A methionine sits among hydrophobic and charged side chains on a helical face of the GatB/YqeY domain-containing protein from Katanobacteria, the target of this 66-residue minibinder. Every structure here is computed, and each verdict on binding rests on a predicted interface score, not a measurement.

Target sequence: MILDTLKTDLIEAMKAKEALKLGVIRYLLSEIKNKEIELRPQNQELNDGHIVKLLRKQVKKRIEIIEEYSKAARQDLVDKETAELEIVKDYLSKLDHEE

Starting binder: SREELLRKVREAAEQILAKIGPGEVPEEELIDGALLIVGADVPDSEEPIARRDIREEMARVRAAAQ

This is the structural model for those sequences.
Amino acid sequence: MILDTLKTDLIEAMKAKEALKLGVIRYLLSEIKNKEIELRPQNQELNDGHIVKLLRKQVKKRIEIIEEYSKAARQDLVDKETAELEIVKDYLSKLDHEE
Amino acid sequence: SREELLRKVREAAEQILAKIGPGEVPEEELIDGALLIVGADVPDSEEPIARRDIREEMARVRAAAQ
């Protein structure tokens, strides 16, 4: 389950002091926690399908944000958000969207 | 139970310290990481209490070492 991978990578990023990756992982874990809590009253158990949808939404949102930063000529923000997007895409590829 | 939830957070903090070492992680980063590892097993209503309890435990350990 990708959730376990994220938790393992959290500790590794803390150890390696990888601030950008750590920030992305912390954000994703927080969103996953919120989703799991949301599912409980619906009697649904969190699964990798829920996480895939969350990651896809994050990819789409971040692409839109990058476009806005580019329009504003904020290359510094484009570069940071692009690096974060790459990390999110990497986790998404591990789940593989077999379509 | 609340007591079981707090135990889970302590265990998660111990996992982090086992891999990284006790002097290498700021206290708030340790607590944040532990809460993220436990995830939804700590309800939102219990999260501030669990954070306070772990912080107090670490403070007592430091005070006892002086």

All mutations are in the binder, and each mutant is compared with the parent sequence, the best design up to that point.

Problem: What follows from leucine in place of Glu29, tryptophan in place of Ile37 and glutamine in place of Asp41?

Solution: Predicted binding is far weaker, with no reliable pose. Ile37, in the second helix, had rested on the target's Leu10 and Ile11. Tryptophan may be too large there, though any of the mutations could be responsible.

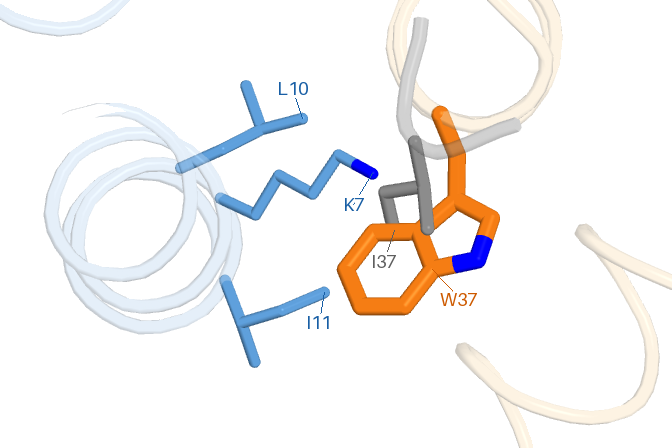
Tryptophan in place of Ile37 near target Lys7, Leu10 and Ile11, with the old side chain gray, the new one orange and target residues blue. Throughout, dashed lines are the polar contacts of just the one model drawn; the text follows the consensus of the predictions, so the two can differ.

Problem: How does the binder fare with glutamate in place of Lys19, alanine in place of Glu29 and proline in place of Gly39?

Solution: It ranks much lower, and its placement is uncertain. Lys19 had lain against the target's Ile11, and Glu29 against its Met14. Charge reversal, lost packing or a stiffened loop could each contribute.

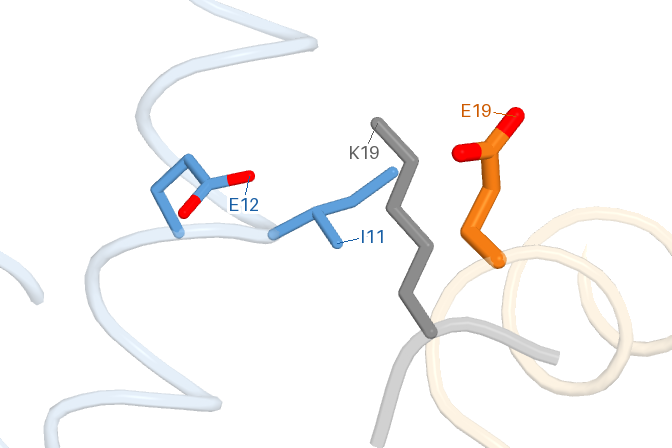
Glutamate in place of Lys19, with target Ile11 and Glu12.

Problem: What is the effect of asparagine in place of Ile37 and valine in place of Ala40?

Solution: The predicted effect is negative. Asn37 keeps the backbone hydrogen bond to the target's Lys7 but loses the packing on Leu10 and Ile11. Val40 still meets the target's Glu36 but no longer bonds to Arg40. Polarity at 37 or bulk at 40 may be the cause.

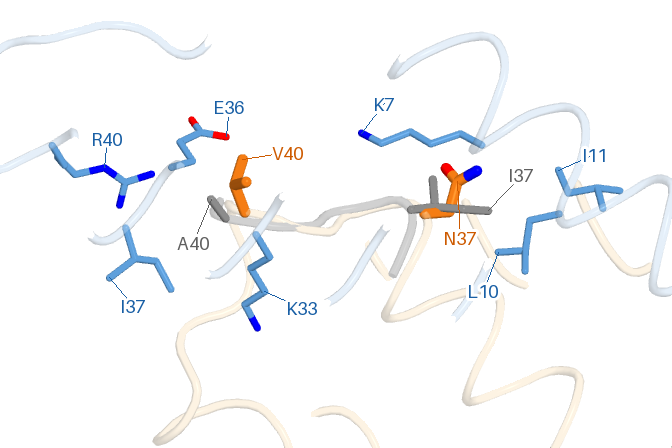
Asparagine at 37 and valine at 40, with target Lys7, Leu10, Ile11, Glu36 and Arg40.

Problem: What happens with leucine in place of both Ile20 and Gly33, and lysine in place of Asp41?

Solution: The modelled interface deteriorates sharply, leaving no dependable pose. Ile20, in a loop, had covered the target's Ile11, Met14 and Lys15, while Gly33 grazed its Leu10. Leucine may crowd either spot, but the mutations cannot be separated.

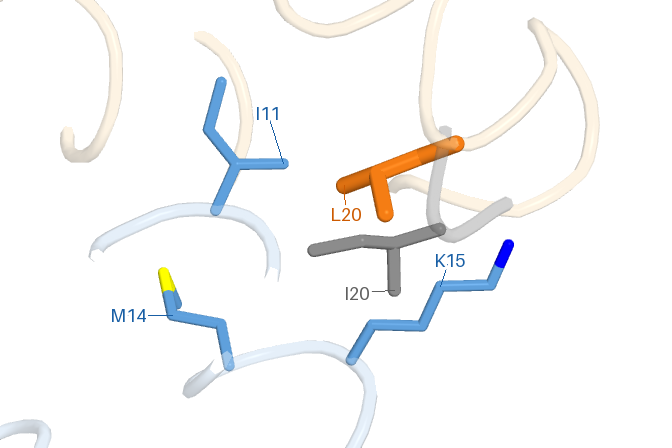
Leucine in place of Ile20, with target Ile11, Met14 and Lys15.

Problem: How does isoleucine in place of Glu29 compare?

Solution: Predicted binding is stronger, and this becomes the parent sequence. Both side chains lean on the target's Met14 from the second helix. A hydrocarbon may suit methionine better in this setting, but the contacts alone do not explain the gain.

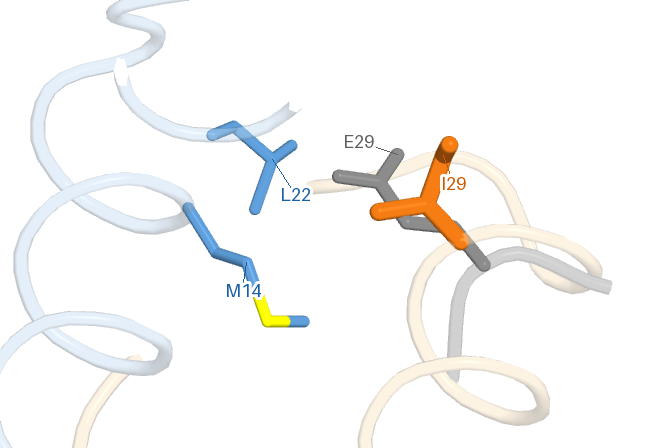
Isoleucine in place of Glu29, with target Met14 and Leu22.

Problem: What comes of leucine in place of Val25 and glutamate in place of Ile29?

Solution: The mutant is inferior by the score. Leu25 meets the target's Met14 as valine did, but Glu29 only brushes it, and the binder's Asp32 loses its salt bridge to the target's Arg26. Together, the mutations appear to loosen this region.

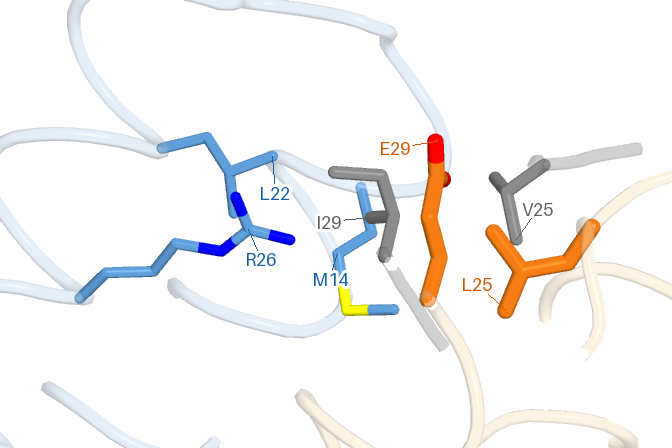
Leucine at 25 and glutamate at 29, with target Met14, Leu22 and Arg26.

Problem: What does isoleucine in place of Lys19 do?

Solution: Predicted binding is weaker. The binder adopts another pose, in which this first-helix position leaves the target's Ile11 for Lys7 and Leu29. Lysine's long stem and charged tip may help specify the original arrangement.

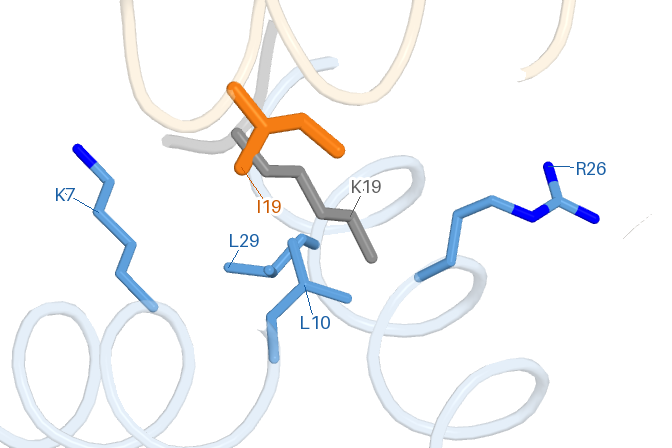
Isoleucine in place of Lys19, the old binder overlaid on the new pose, with target Lys7, Leu10, Arg26 and Leu29.

Problem: Where does a mutant with isoleucine in place of Leu5 and lysine in place of Val61 rank?

Solution: It ranks about level, and the parent sequence stays. These positions, in the first and third helices, make no lasting contact with the target before or after.

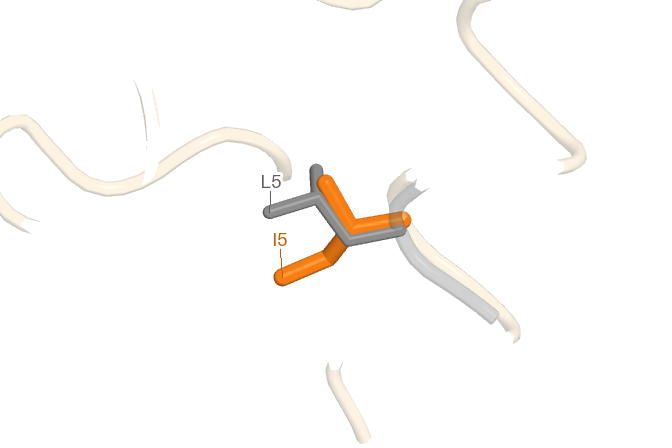
Isoleucine in place of Leu5, with no target residue close enough to draw.

Problem: What results from leucine in place of Ile37 and glutamate in place of Asp41?

Solution: Predicted binding is essentially unchanged, so neither is kept. Leu37 retains the backbone bond to the target's Lys7 and packs against Lys7, Leu10 and Ile11. Glu41 only skims the target's Arg40, with which Asp41 forms a salt bridge in the parent sequence. Both swaps preserve side-chain character, which may explain the tolerance.

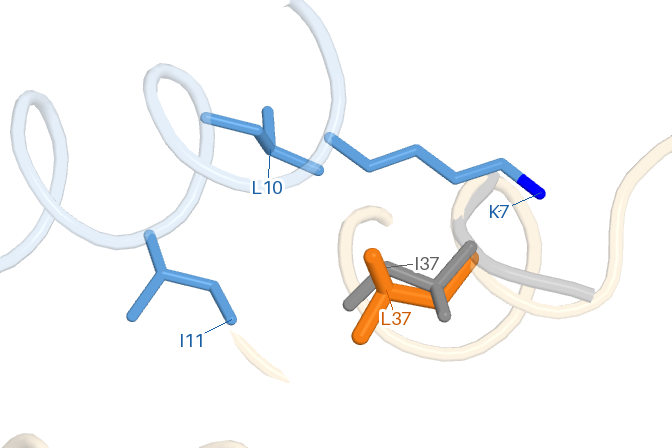
Leucine in place of Ile37, with target Lys7, Leu10 and Ile11.

Problem: And methionine in place of Asp41?

Solution: The predicted effect is strongly negative, with no trustworthy pose. Methionine cannot pair with the target's Arg40. Since the glutamate mutant holds level without that bridge, this loop probably benefits from an acidic side chain more than from one exact contact.

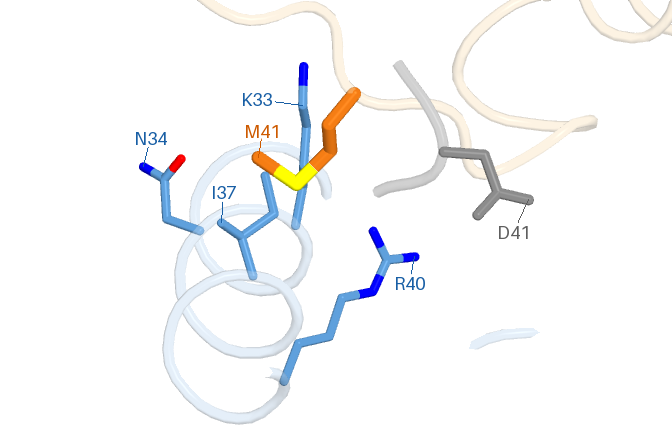
Methionine in place of Asp41, overlaid on the earlier pose, with target Lys33, Asn34, Ile37 and Arg40.

Problem: What happens with glutamate in place of Ile29 and aspartate in place of Leu36?

Solution: The modelled interface improves, and both mutations enter the parent sequence. Glu29 still rests on the target's Met14. Asp36, in the second helix, trades packing on the target's Arg26, Leu29 and Ser30 for a salt bridge with Arg26. Elsewhere, the binder's Glu24 pairs with the target's Lys15, and its Gln15 reaches Ile11. Better charge matching is plausible, but neither mutation is tested alone here.

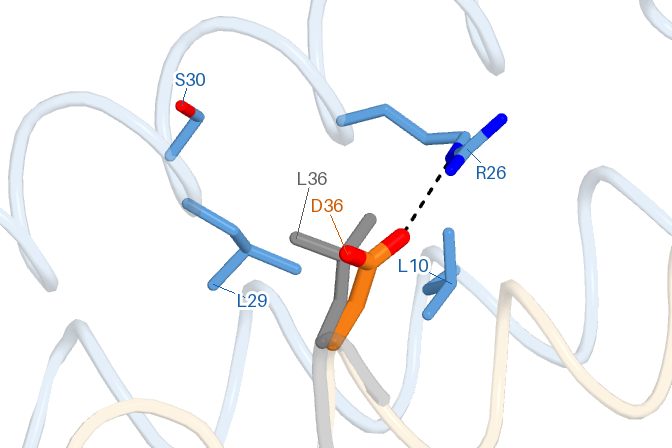
Aspartate in place of Leu36, with target Leu10, Arg26, Leu29 and Ser30.

Problem: How do valine in place of Leu17 and leucine in place of Asp36 fare?

Solution: The mutant roughly ties with the parent sequence and is set aside. Position 17 has no steady partner on the target. Leu36 gives up the salt bridge but packs on the target's Arg26 and Leu29, suggesting that either kind of contact can serve.

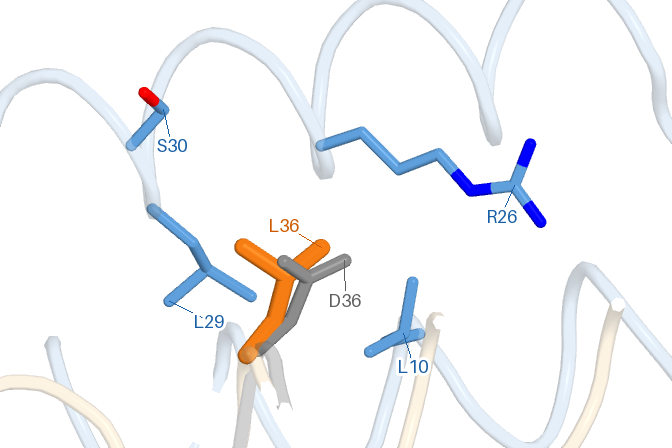
Leucine in place of Asp36, with target Leu10, Arg26, Leu29 and Ser30.

Problem: What is the effect of threonine in place of Leu30?

Solution: The mutant ranks lower. Both residues only graze the target's Met14, so the contacts offer little explanation. Threonine, smaller and less suited to helices, may support the binder's second helix less well.

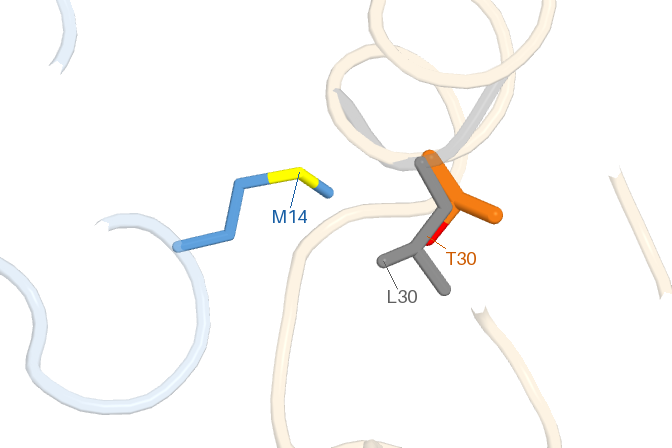
Threonine in place of Leu30, with target Met14.

Problem: What follows from aspartate in place of Glu24 and tryptophan in place of Ala40?

Solution: Predicted binding is much weaker. The shorter Asp24 keeps a backbone bond to the target's Lys17 but loses the salt bridge to Lys15. Trp40 forfeits alanine's contacts with the target's Glu36 and Arg40, scarcely reaching Lys33. Both loops lose contacts, so either mutation may be to blame.

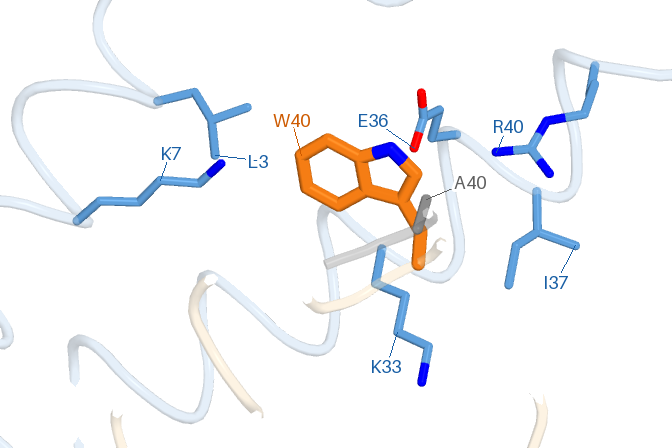
Tryptophan in place of Ala40, with target Lys33, Glu36, Ile37 and Arg40.

Problem: What comes of glutamine in place of Lys8, arginine in place of Gln15 and leucine in place of Asp36?

Solution: The modelled interface deteriorates. Position 8 stays clear of the target, and Arg15 adds a hydrogen bond to the target's Thr8. However, Leu36 exchanges its salt bridge to the target's Arg26 for packing, and the binder's Lys19 and Glu24 lose their bonds to the target's Lys15. These losses may outweigh the gain.

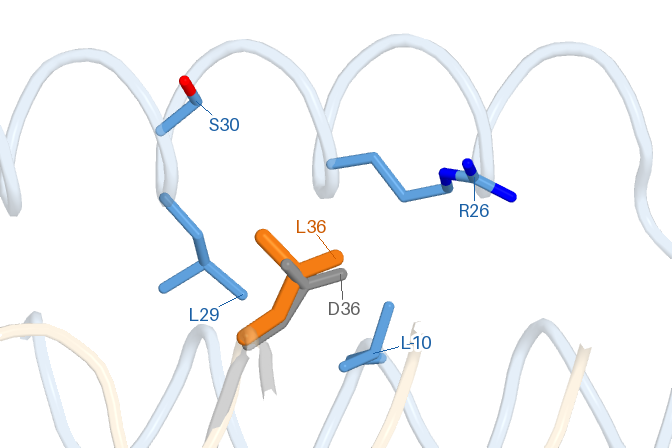
Leucine in place of Asp36, with target Leu10, Arg26, Leu29 and Ser30.

Problem: How does the binder rank with glutamine in place of Glu14, valine in place of Ile37 and tyrosine in place of Val61?

Solution: It ranks about the same, and none is adopted. Positions 14 and 61 make no steady target contact. Val37 keeps the backbone bond to the target's Lys7 while losing its packing, so full coverage of the target's Leu10 and Ile11 seems dispensable.

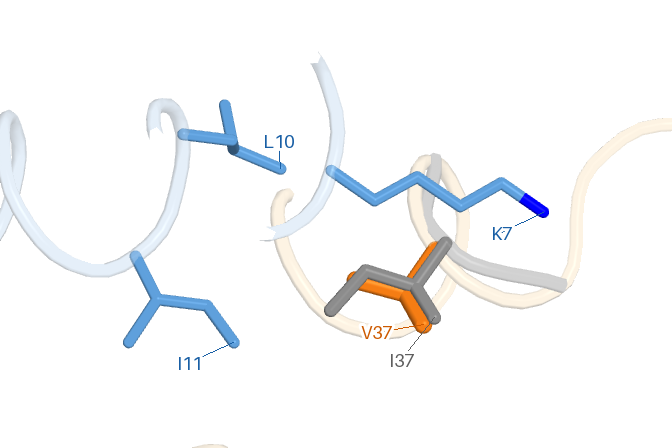
Valine in place of Ile37, with target Lys7, Leu10 and Ile11.

Problem: What results from methionine in place of Gln15 and tryptophan in place of Ile16?

Solution: The mutant is far inferior by the score, with no settled pose. Both first-helix residues had met the target's Ile11, and Ile16 also its Met14. Tryptophan probably overfills that space, although methionine may contribute.

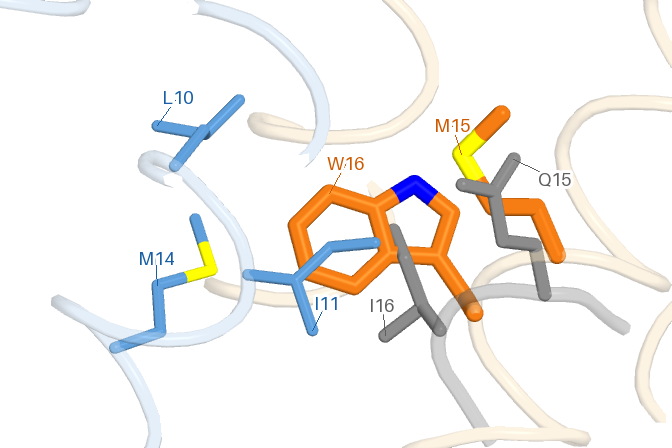
Methionine at 15 and tryptophan at 16, with target Leu10, Ile11 and Met14.

Problem: What happens with isoleucine in place of Leu5, glutamine in place of Glu14 and arginine in place of Gln15?

Solution: The predicted effect is positive, and all three are carried forward. Arg15 keeps the packing on the target's Ile11, hydrogen-bonds to Thr8 and forms a salt bridge with Asp4. Only this mutation touches the target, making it the likeliest contributor. Yet the earlier Arg15 mutant lacks that bridge and ranks lower, so context seems to matter.

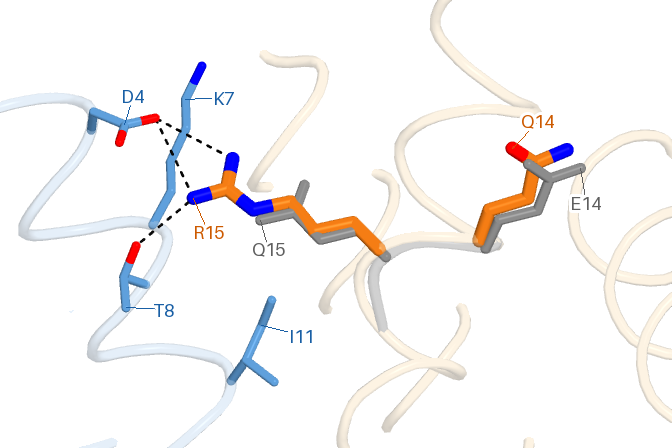
Glutamine at 14 and arginine at 15, with target Asp4, Lys7, Thr8 and Ile11.

Problem: What is the effect of alanine in place of Ile20, phenylalanine in place of Leu30 and arginine in place of Asp44?

Solution: Predicted binding is far weaker. Ala20 leaves the target's Met14 and hardly reaches Ile11 or Lys15, while Phe30, like leucine, only skims Met14. In the third helix, Arg44 trades a salt bridge with the target's Lys33 for a hydrogen bond to Asn34, although the binder's Glu47 takes over the pairing. Lost packing and reversed charge are both plausible causes.

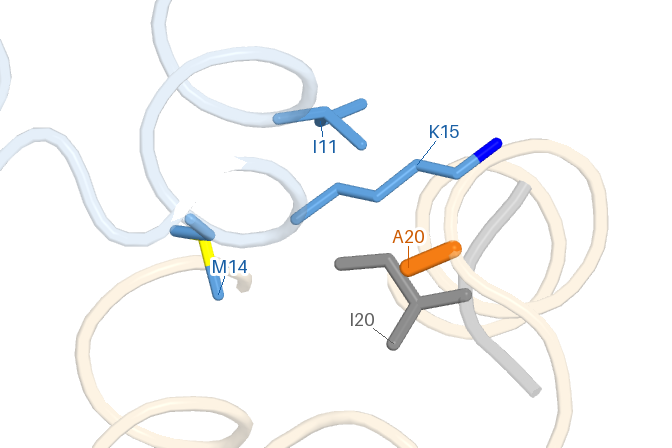
Alanine in place of Ile20, with target Ile11, Met14 and Lys15.

The best design overall differs from the start by Ile5, Gln14, Arg15 and Asp36. It ranks far higher, with a confidently predicted interface.

Final binder: SREEILRKVREAAQRILAKIGPGEVPEEELIDGALDIVGADVPDSEEPIARRDIREEMARVRAAAQ

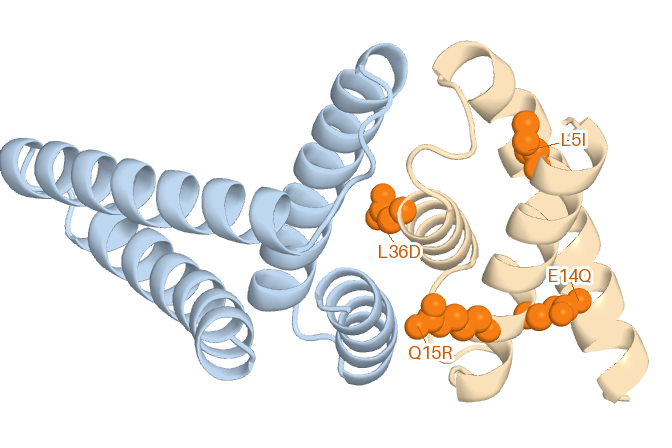
The final complex, target pale blue and binder pale orange, with side chains that differ from the start as orange spheres.

The predictions favor medium-sized aliphatic side chains at binder positions 16, 20 and 37, covering the target's Leu10, Ile11 and Met14. Around them, they favor complementary charges: the binder's Arg15 with the target's Asp4, Lys19 with Glu12, Glu24 with Lys15, Asp36 with Arg26 and Asp44 with Lys33, although leucine can also serve at 36. In the binder, position 30 does better with leucine, 40 appears best kept small, and 41 acidic, even though it ends up near the target's like-charged Glu36. The models argue against hydrophobic replacements for Lys19 or Asp41. With less certainty, because the mutations come in combination, they also disfavor tryptophan at 16, 37 or 40, alanine at 20 and charge reversals around the rim.